# Antibody Fv substitutions against a Carboxydothermus nucleotidyltransferase domain protein

A loop proline, flanked by a valine and a phenylalanine, marks this site on the nucleotidyltransferase domain protein from Carboxydothermus. The site also takes in a helix rich in glutamate.

Target sequence: MVPYSEKDIIEQREWLKKRQKRQEEEQKILREEALSKAQEIAEFIREKYGVKDVYLFGSLADENAFFTPISDIDIFIAGKIEGSFFKLVAECVDLAVPFQVHIVLEEDAPASLVEKVYREGKKL

Starting Fv: VH: QVQLQQPGADLVRPGVSVKLSCKASGYTSPFDYFNWVKQRPGQGLEWIGMILPENGHTRLSQKFKDKATLTVDKSSSTAYMQLSSPTSEDSAVYYCARSNLYSRGLDYWGQGTLVTVSA VL: DIVLTQSPASLTVSLGQRATISCRASKSVDTDYIKYLEWYQQKPGQPPKLLIYRASNLASGIPARFSGSGSRTDFTLTINPVEADDVATYYCQQSKRMRLTFGGGTKLEIK

Backbone model:
């Protein structure tokens, strides 16, 4: 086993710092694209399905949570919609690509989720 | 670096469908879209459509809905665009270009394939 | 679909001066987070090259004399100072809607 020199330790620390900084910037860009997509989906839902309030929840709504390329965009729809929920979901799935999306109606949600969304969710 | 490789030219008889190819190499991801763009001599850029290799999800310009068919072979990272019933209006350079989940801009472009539809 | 109108169609400037190219969208290309407006440079015989994304961000390897600005429906590409290498056609593009659209192009010439 070859011992590390002081120079080797310093170089490894600098390499790790640069890698971490690059990963943080990439994560920020990804989150901005996902937030922008969530807003487009919310605008679509309000316009076509007569809904006033749409909320973001889950990892994308939490600035401290990791959001990865395979993470869902979690959307909560307050109140009732005008029309078919099945059709709404299909349209939102299509609009969300390449992101995955999870749509929850308030009337179908567990009470604990509803309370959490109104406490911690981000109104879109 | 991502590179998009296209054949330089293709001579096509009217009415005989042609299939253009675009092979991606270098760093690629399952979230990279292949885009197709048409440019006739002395004219501007026209977006034809895009396809996501991961699941085949496609979008087409309304103008090209009945003219172009997009497919992809994700194992070889190769996208295809088939032009149906070519006419002289289809004579153009056809570019492939990449967009991805981090940016919707077309950041890498192929060199284009010159399609000439002859009588 | 969002229609993009560029002006002027052609532009002649002297070396070292400022060139300004406008792009107007038929609908807003913004969200609260991102302005989905791109600029491309195309030299004769070459594919287009991305200059600006998200309205104001320089693409990799693009010199700082290129800049983009604007919001919603009105966007500007500025080249300052103009150099001989900038002779090209410039296109704006919106990427807010998944059916992407280009502007008609602006040809830049040096007098």
């Amino acid at each position: 086993m070859v011992p590390y020199s002081e120079k080797d330790i310093i170089e490894q620390r600098e390499w790790l710092k640069k890698r971490q900084k690059r990963q943080e910037e990439e994560q920020k860009i990804l989150r901005e694209e996902a937030l922008s997509k969530a807003q487009e989906i919310a605008e679509f839902i309000r316009e076509k399905y007569g809904v006033k309030d749409v909320y973001l929840f889950g990892s994308l709504a939490d600035e401290n949570a990791f959001f990865t390329p395979i993470s869902d965009i979690d959307i909560f729809i307050a109140g009732k919609i005008e029309g078919s929920f099945f059709k709404l979901v299909a349209e939102c799935v299509d609009l969300a690509v390449p992101f995955q999306v999870h749509i929850v109606l308030e009337e179908d949600a567990p009470a604990s989720l509803v309370e959490k969304v109104y406490r911690e969710g981000k109104k879109l | 670096q991502v590179q998009l490789q296209q054949p330089g030219a293709d001579l096509v008889r009217p009415g005989v469908s042609v299939k253009l190819s675009c092979k991606a190499s270098g760093y690629t991801s399952p979230f990279d879209y292949f885009n197709w763009v048409k440019q006739r001599p002395g004219q501007g850029l026209e977006w034809i459509g895009m396809i996501l290799p991961e699941n085949g999800h496609t979008r087409l310009s309304q103008k090209f809905k009945d003219k172009a068919t997009l497919t992809v072979d994700k194992s070889s990272s190769t996208a295809y665009m088939q032009l149906s019933s070519p006419t002289s209006e289809d004579s153009a350079v056809y570019y492939c270009a990449r967009s991805n989940l981090y940016s919707r801009g077309l950041d890498y472009w192929g060199q284009g394939t010159l399609v000439t539809v002859s009588a | 679909d969002i229609v993009l109108t560029q002006s002027p169609a052609s532009l002649t400037v002297s070396l070292g001066q400022r060139a300004t190219i406008s792009c107007r969208a038929s609908k807003s290309v913004d969200t609260d987070y991102i302005k989905y407006l791109e600029w491309y440079q195309q030299k004769p015989g070459q594919p287009p090259k991305l200059l600006i994304y998200r309205a104001s961000n320089l693409a990799s390897g693009i010199p700082a004399r290129f800049s983009g600005s604007g919001s919603r429906t009105d966007f500007t590409l500025t080249i300052n100072p103009v150099e001989a290498d900038d002779v090209a056609t410039y296109y704006c593009q919106q990427s807010k809607r998944m059916r992407l659209t280009f502007g008609g192009g602006t040809k830049l010439e040096i007098k």

All structures and binding outcomes described here come from computational prediction, and none is measured. Binder residues are labelled VH or VL and numbered sequentially along each chain. Each design is compared with its parent, the best design so far.

## VH tyrosine 102 to valine

VH Tyr102, in CDR-H3, rests against target Ile29 and Leu30. Valine is predicted to be severely damaging, and no reliable complex emerges. Its short side chain probably cannot reach the helix surface that the ring covers.

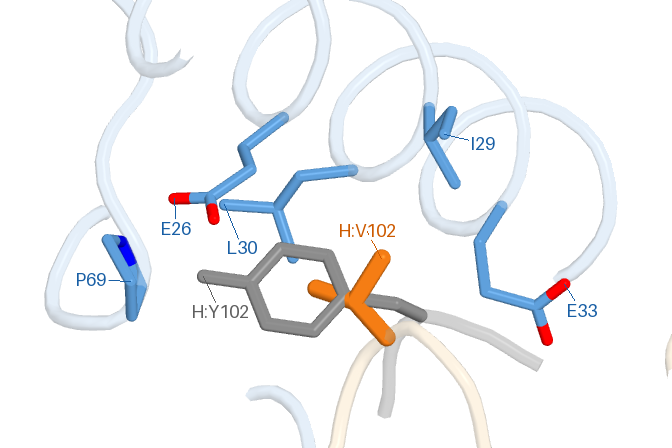
VH tyrosine 102 (gray) to valine (orange), with target Glu26, Ile29, Leu30, Glu33 and Pro69 in blue. These views use one predicted model apiece and draw its polar contacts as dashes; the text counts only contacts that most of the models share.

## VH leucine 52 to phenylalanine

In CDR-H2, VH Leu52 touches target Pro98. Predicted affinity falls sharply with phenylalanine, and the Fv cannot be placed with confidence. The space beside the proline may be too tight for a rigid ring.

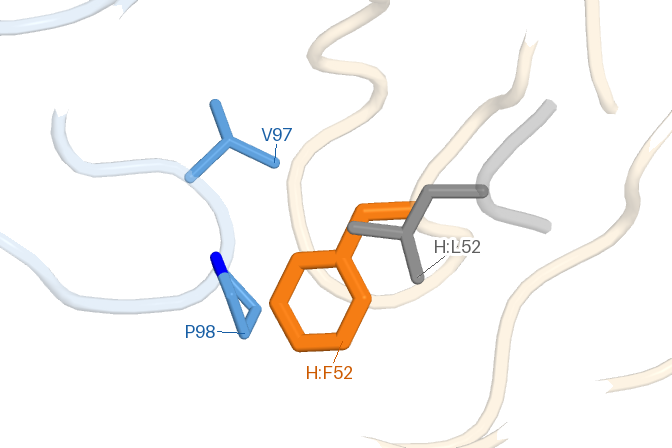
VH leucine 52 to phenylalanine, beside target Val97 and Pro98.

## VH asparagine 100 to threonine

VH Asn100 lies in CDR-H3 and has no lasting contact with the target. Threonine is predicted to be beneficial and enters the parent. It makes no steady contact either, so contacts do not explain the gain. An effect on loop shape is one possibility.

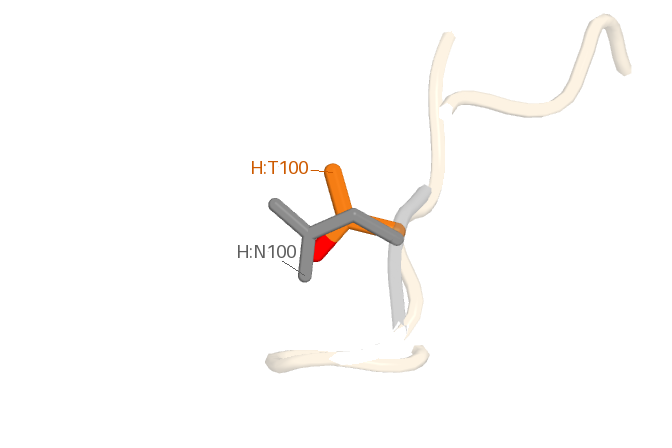
VH asparagine 100 to threonine, with no target residue near enough to draw.

## VL lysine 96 to arginine

VL Lys96, in CDR-L3, lies against target Glu40 and forms a salt bridge with Glu43. Predicted affinity rises with arginine, which is carried forward.

VL Arg96 bridges both glutamates, probably because its broad guanidinium group can serve two carboxylates. Elsewhere, VH Tyr33 and VH Arg59 gain hydrogen bonds to the target Val97 backbone, and VH Leu52 regains contact with target Pro98, which may also contribute.

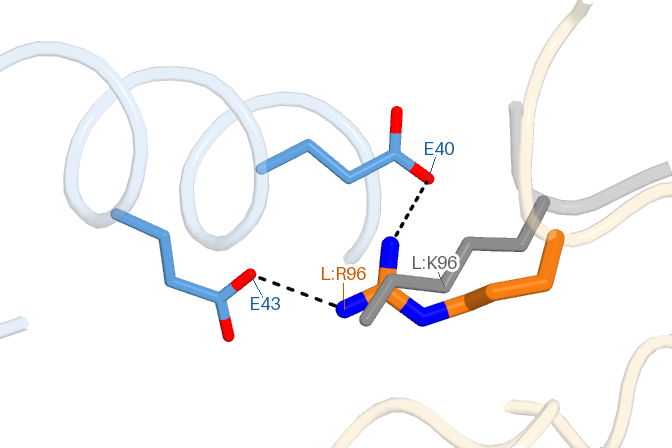
VL lysine 96 to arginine, with target Glu40 and Glu43.

## VL tyrosine 33 to phenylalanine

In CDR-L1, VL Tyr33 contacts target Leu35 and hydrogen-bonds to Lys122. Phenylalanine is predicted to be neutral, and the parent keeps tyrosine. The ring still meets Leu35 while the hydrogen bond disappears, suggesting that the hydroxyl adds little.

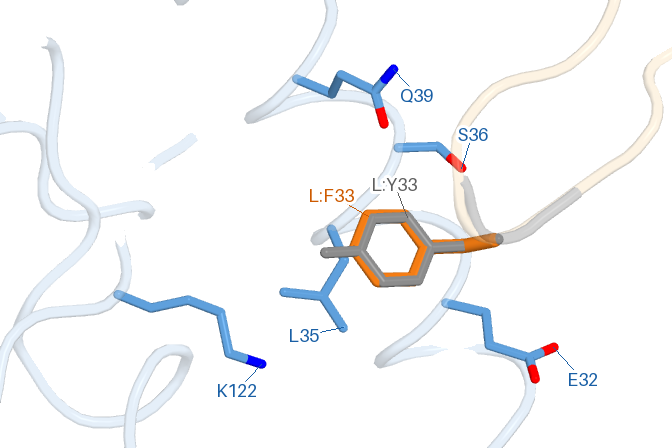
VL tyrosine 33 to phenylalanine, near target Leu35, Ser36 and Lys122.

## VH tyrosine 33 to leucine

VH Tyr33, in CDR-H1, sits against target Pro98 and hydrogen-bonds to the Val97 backbone. The substitution is predicted to be strongly deleterious and leaves no dependable binding pose. Leucine lacks both the hydroxyl and the flat aromatic face that suits a proline, and this design cannot separate the two losses.

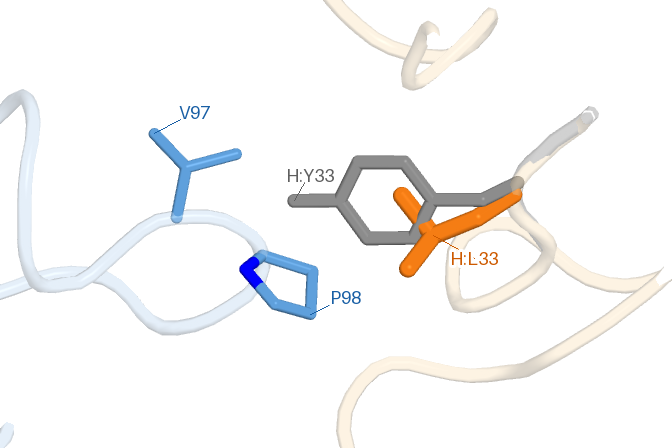
VH tyrosine 33 to leucine, overlaid on the parent's pose with target Val97 and Pro98.

## VH histidine 57 to tryptophan

VH His57 of CDR-H2 hydrogen-bonds to target Asp94 and touches Val97. Tryptophan is predicted to be tolerated without advantage, so histidine stays.

The indole preserves both contacts, which suggests room for a larger ring. Changes elsewhere may offset one another: VH Arg59 gains a salt bridge to target Asp94, for example, while VH Tyr33 loses its bond to target Val97 and VH Leu52 parts from target Pro98.

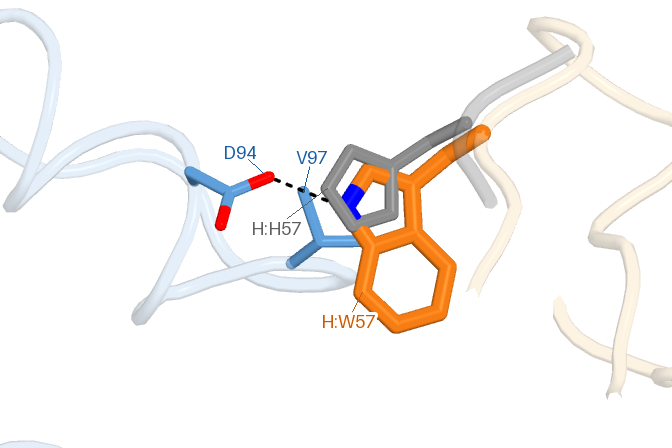
VH histidine 57 to tryptophan, with target Asp94 and Val97.

## VL isoleucine 34 to tyrosine

VL Ile34, in CDR-L1, lies along target Glu32 and Glu33. With tyrosine, predicted affinity drops steeply. No trustworthy pose results, possibly because the long aromatic side chain crowds the helix.

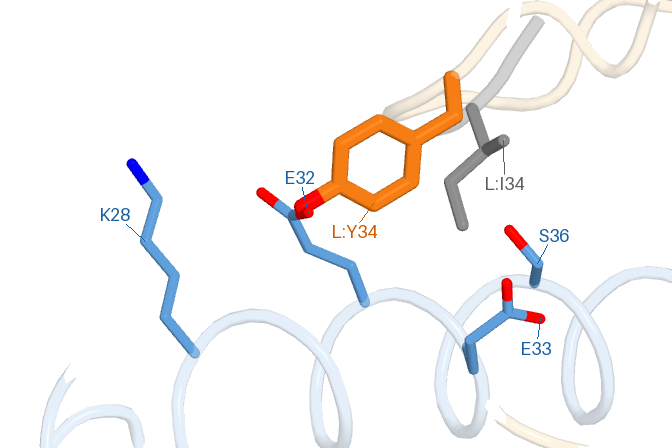
VL isoleucine 34 to tyrosine, overlaid on the parent's pose with target Lys28, Glu32, Glu33 and Ser36.

## VH serine 103 to glutamine

VH Ser103, in CDR-H3, only grazes target Glu33. Predicted affinity is essentially unchanged with glutamine, and serine is retained. The longer side chain finds no steady partner, so this position seems peripheral. VH Leu52 also loses contact with target Pro98, at no evident cost.

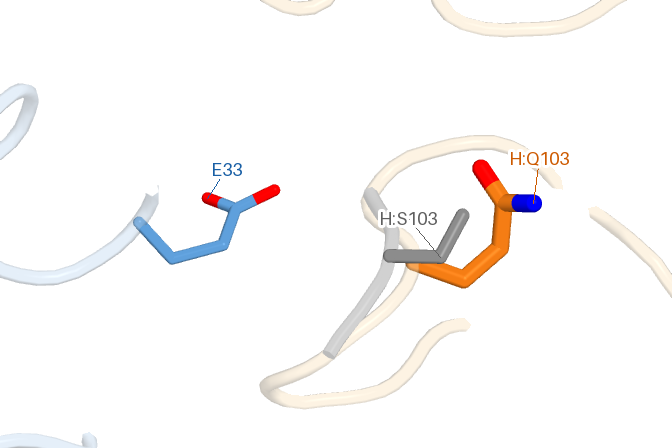
VH serine 103 to glutamine, near target Glu33.

## VH histidine 57 to tyrosine and VH tyrosine 102 to phenylalanine

In the parent, VH His57 engages target Asp94 and Val97, while VH Tyr102 covers target Ile29 and Leu30. Together the substitutions are predicted to be highly damaging, and neither is kept.

VH Tyr57 retains both partners and adds a bond to the Asp94 backbone. VH Phe102 touches target Glu26 and Ile29 but not Leu30. Meanwhile, VH Tyr33 loses target Val97 and Pro98, and VH Leu52 also loses Pro98. Reduced coverage of that loop may explain the result, but neither substitution can be blamed individually.

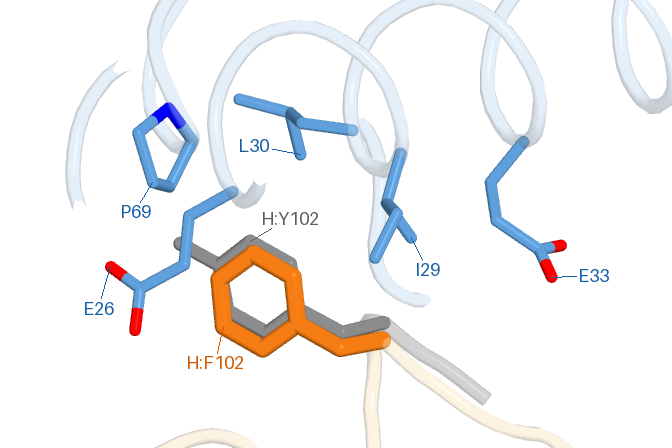
VH tyrosine 102 to phenylalanine, with target Glu26, Ile29 and Leu30.

## VH leucine 101 to isoleucine and VL arginine 97 to phenylalanine

VH Leu101, in CDR-H3, nestles among target Leu30, Pro69, Pro98 and Phe99. VL Arg97, in CDR-L3, just brushes target Glu43. This pair is predicted to be advantageous, and both substitutions join the parent.

VH Ile101 keeps all of those contacts except Pro69. VL Phe97 lies against target Glu40, Glu43 and Leu95, and its backbone hydrogen-bonds to Glu40. CDR-L1 also gains packing, with VL Thr31 on target Glu40 and both VL Tyr33 and VL Ile34 on target Ser36. The surface buried by the new ring is a plausible cause, although neither substitution is tested alone.

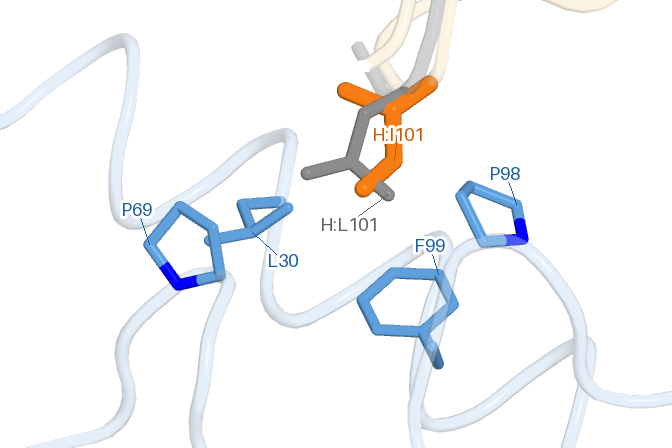
VH leucine 101 to isoleucine, among target Leu30, Pro69, Pro98 and Phe99.

## VH tyrosine 102 to glutamate

VH Tyr102 now spans target Glu26, Ile29 and Leu30. Glutamate brings a large fall in predicted affinity, and the complex cannot be modelled reliably. Loss of the ring is the likely cause, perhaps compounded by a negative charge near Glu26.

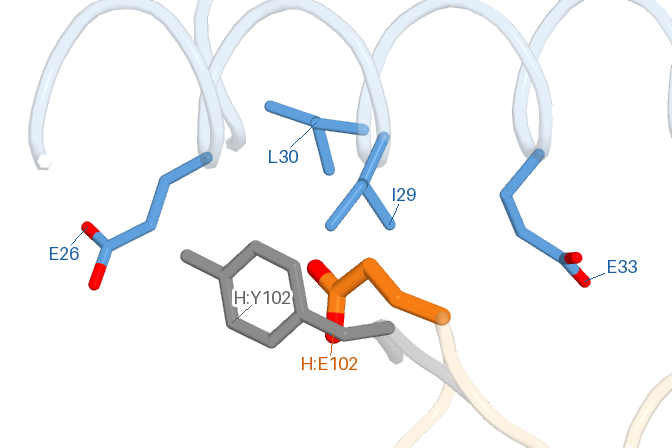
VH tyrosine 102 to glutamate, overlaid on the parent's pose with target Glu26, Ile29, Leu30 and Glu33.

## VH tyrosine 102 to glutamine and VH arginine 104 to lysine

VH Tyr102 covers the same helical patch, while VH Arg104 forms salt bridges with target Glu33 and Glu40, close to the like-charged Lys37. The combination is predicted to be severely deleterious and gives no convincing pose.

Glutamine removes the ring, and lysine may span two carboxylates less readily. Since other replacements of VH Tyr102 are damaging on their own, the effect of the lysine remains unknown.

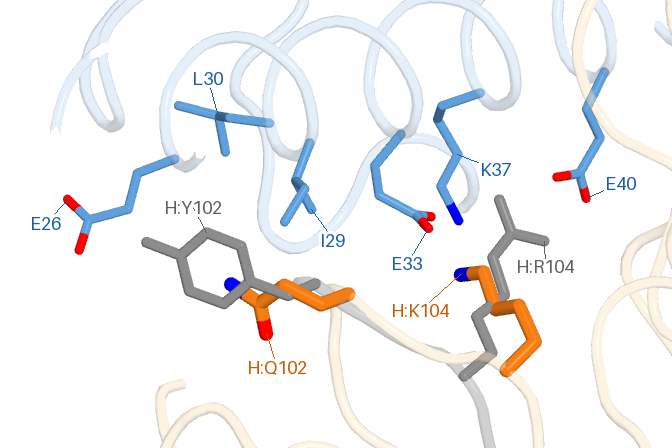
VH tyrosine 102 to glutamine and VH arginine 104 to lysine, with target Ile29, Leu30, Glu33, Lys37 and Glu40.

## VL tyrosine 33 to serine

VL Tyr33 now rests on target Leu35 and Ser36 and bonds to Lys122. Predicted affinity falls a long way with serine.

The small side chain touches only target Glu32. Other contacts go too, including VL Ile34 with target Ser36 and the salt bridge from VL Arg96 to target Glu40. The ring may therefore help seat the light chain along the helix.

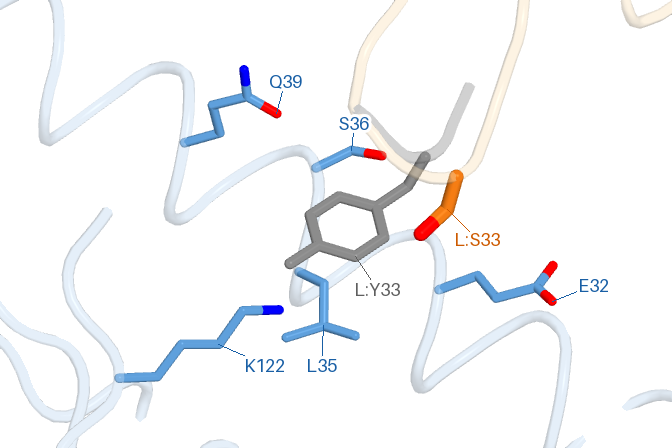
VL tyrosine 33 to serine, with target Glu32, Leu35, Ser36 and Lys122.

## VH tyrosine 33 to leucine in the updated parent

VH Tyr33 still contacts target Pro98 and the Val97 backbone. Leucine is again predicted to be very damaging, with no reliable placement of the Fv. The substitutions acquired in the meantime apparently cannot compensate for losing this tyrosine.

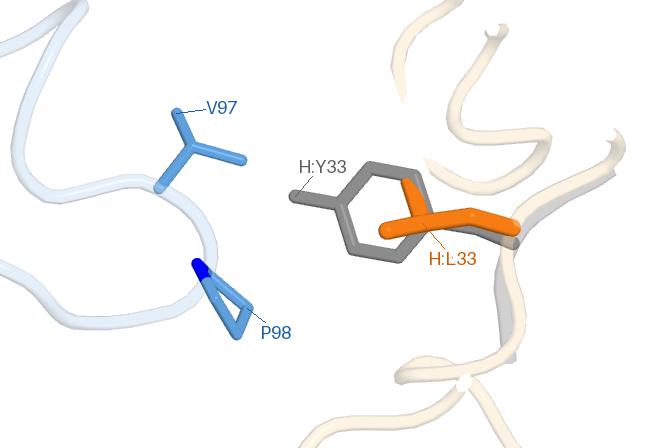
VH tyrosine 33 to leucine, beside target Val97 and Pro98.

## VL tyrosine 33 to phenylalanine in the updated parent

VL Tyr33 meets target Leu35, Ser36 and Lys122. Predicted affinity holds level with phenylalanine, and the parent is unchanged. Only the Lys122 bond is lost. Set beside the serine design, this points to the ring as the useful part of the residue.

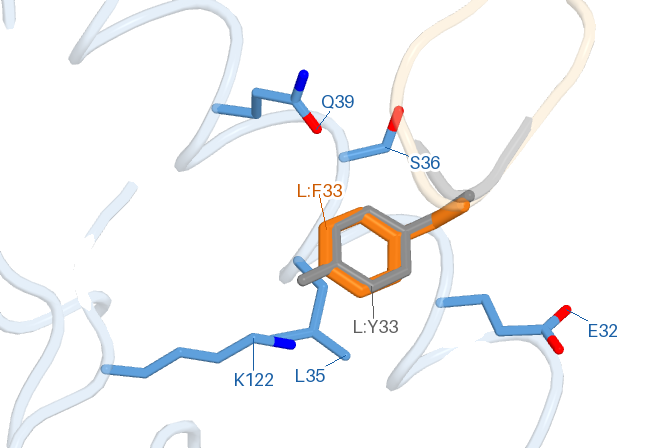
VL tyrosine 33 to phenylalanine, with target Leu35, Ser36 and Lys122.

## VL isoleucine 34 to phenylalanine

VL Ile34 fits against target Glu32, Glu33 and Ser36. Phenylalanine is predicted to be strongly deleterious, and no dependable complex is obtained. Tyrosine behaves likewise, so the trouble is probably the ring's bulk or shape rather than a hydroxyl.

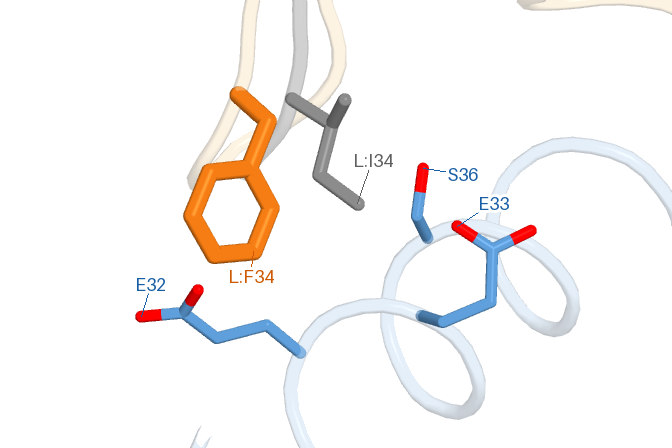
VL isoleucine 34 to phenylalanine, overlaid on the parent's pose with target Glu32, Glu33 and Ser36.

## The resulting Fv

The best design combines VH asparagine 100 to threonine, VH leucine 101 to isoleucine, VL lysine 96 to arginine and VL arginine 97 to phenylalanine. It is predicted to be far better than the starting Fv, and its interface is modelled with confidence.

Final Fv: VH: QVQLQQPGADLVRPGVSVKLSCKASGYTSPFDYFNWVKQRPGQGLEWIGMILPENGHTRLSQKFKDKATLTVDKSSSTAYMQLSSPTSEDSAVYYCARSTIYSRGLDYWGQGTLVTVSA VL: DIVLTQSPASLTVSLGQRATISCRASKSVDTDYIKYLEWYQQKPGQPPKLLIYRASNLASGIPARFSGSGSRTDFTLTINPVEADDVATYYCQQSRFMRLTFGGGTKLEIK

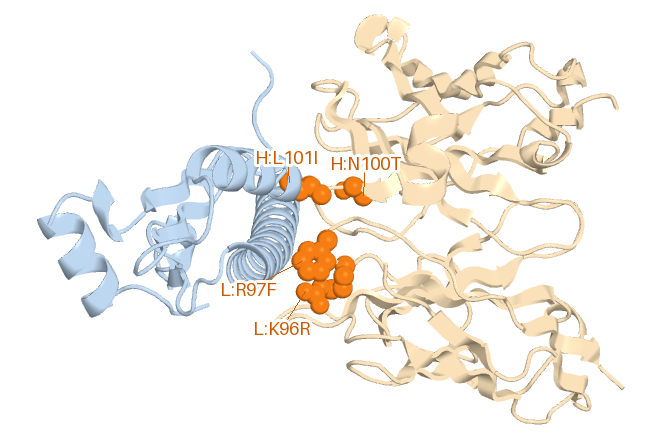
The final complex, with the target in pale blue, the Fv in pale orange and side chains that differ from the start as orange spheres.

## What this target wants

Around target Pro98 and Leu30, the predictions favor closely fitted hydrophobic side chains: tyrosines at VH 33 and VH 102, leucine at VH 52 and a branched aliphatic residue at VH 101. Beside target Asp94, VH 57 accepts histidine or tryptophan. Threonine is preferred to asparagine at VH 100, despite making no steady contact.

Along the acidic helix, they favor arginine at VL 96, adding to the modelled salt bridges of VH Arg104 and VL Arg54. Packing there calls for an aromatic ring at VL 33, with or without a hydroxyl, and isoleucine at VL 34. VL Phe97 is favored in combination with VH Ile101.

The predictions argue against aromatic bulk at VH 52 or VL 34, against pairing VH Tyr57 with VH Phe102, and against removing the rings at VH 33, VH 102 or VL 33.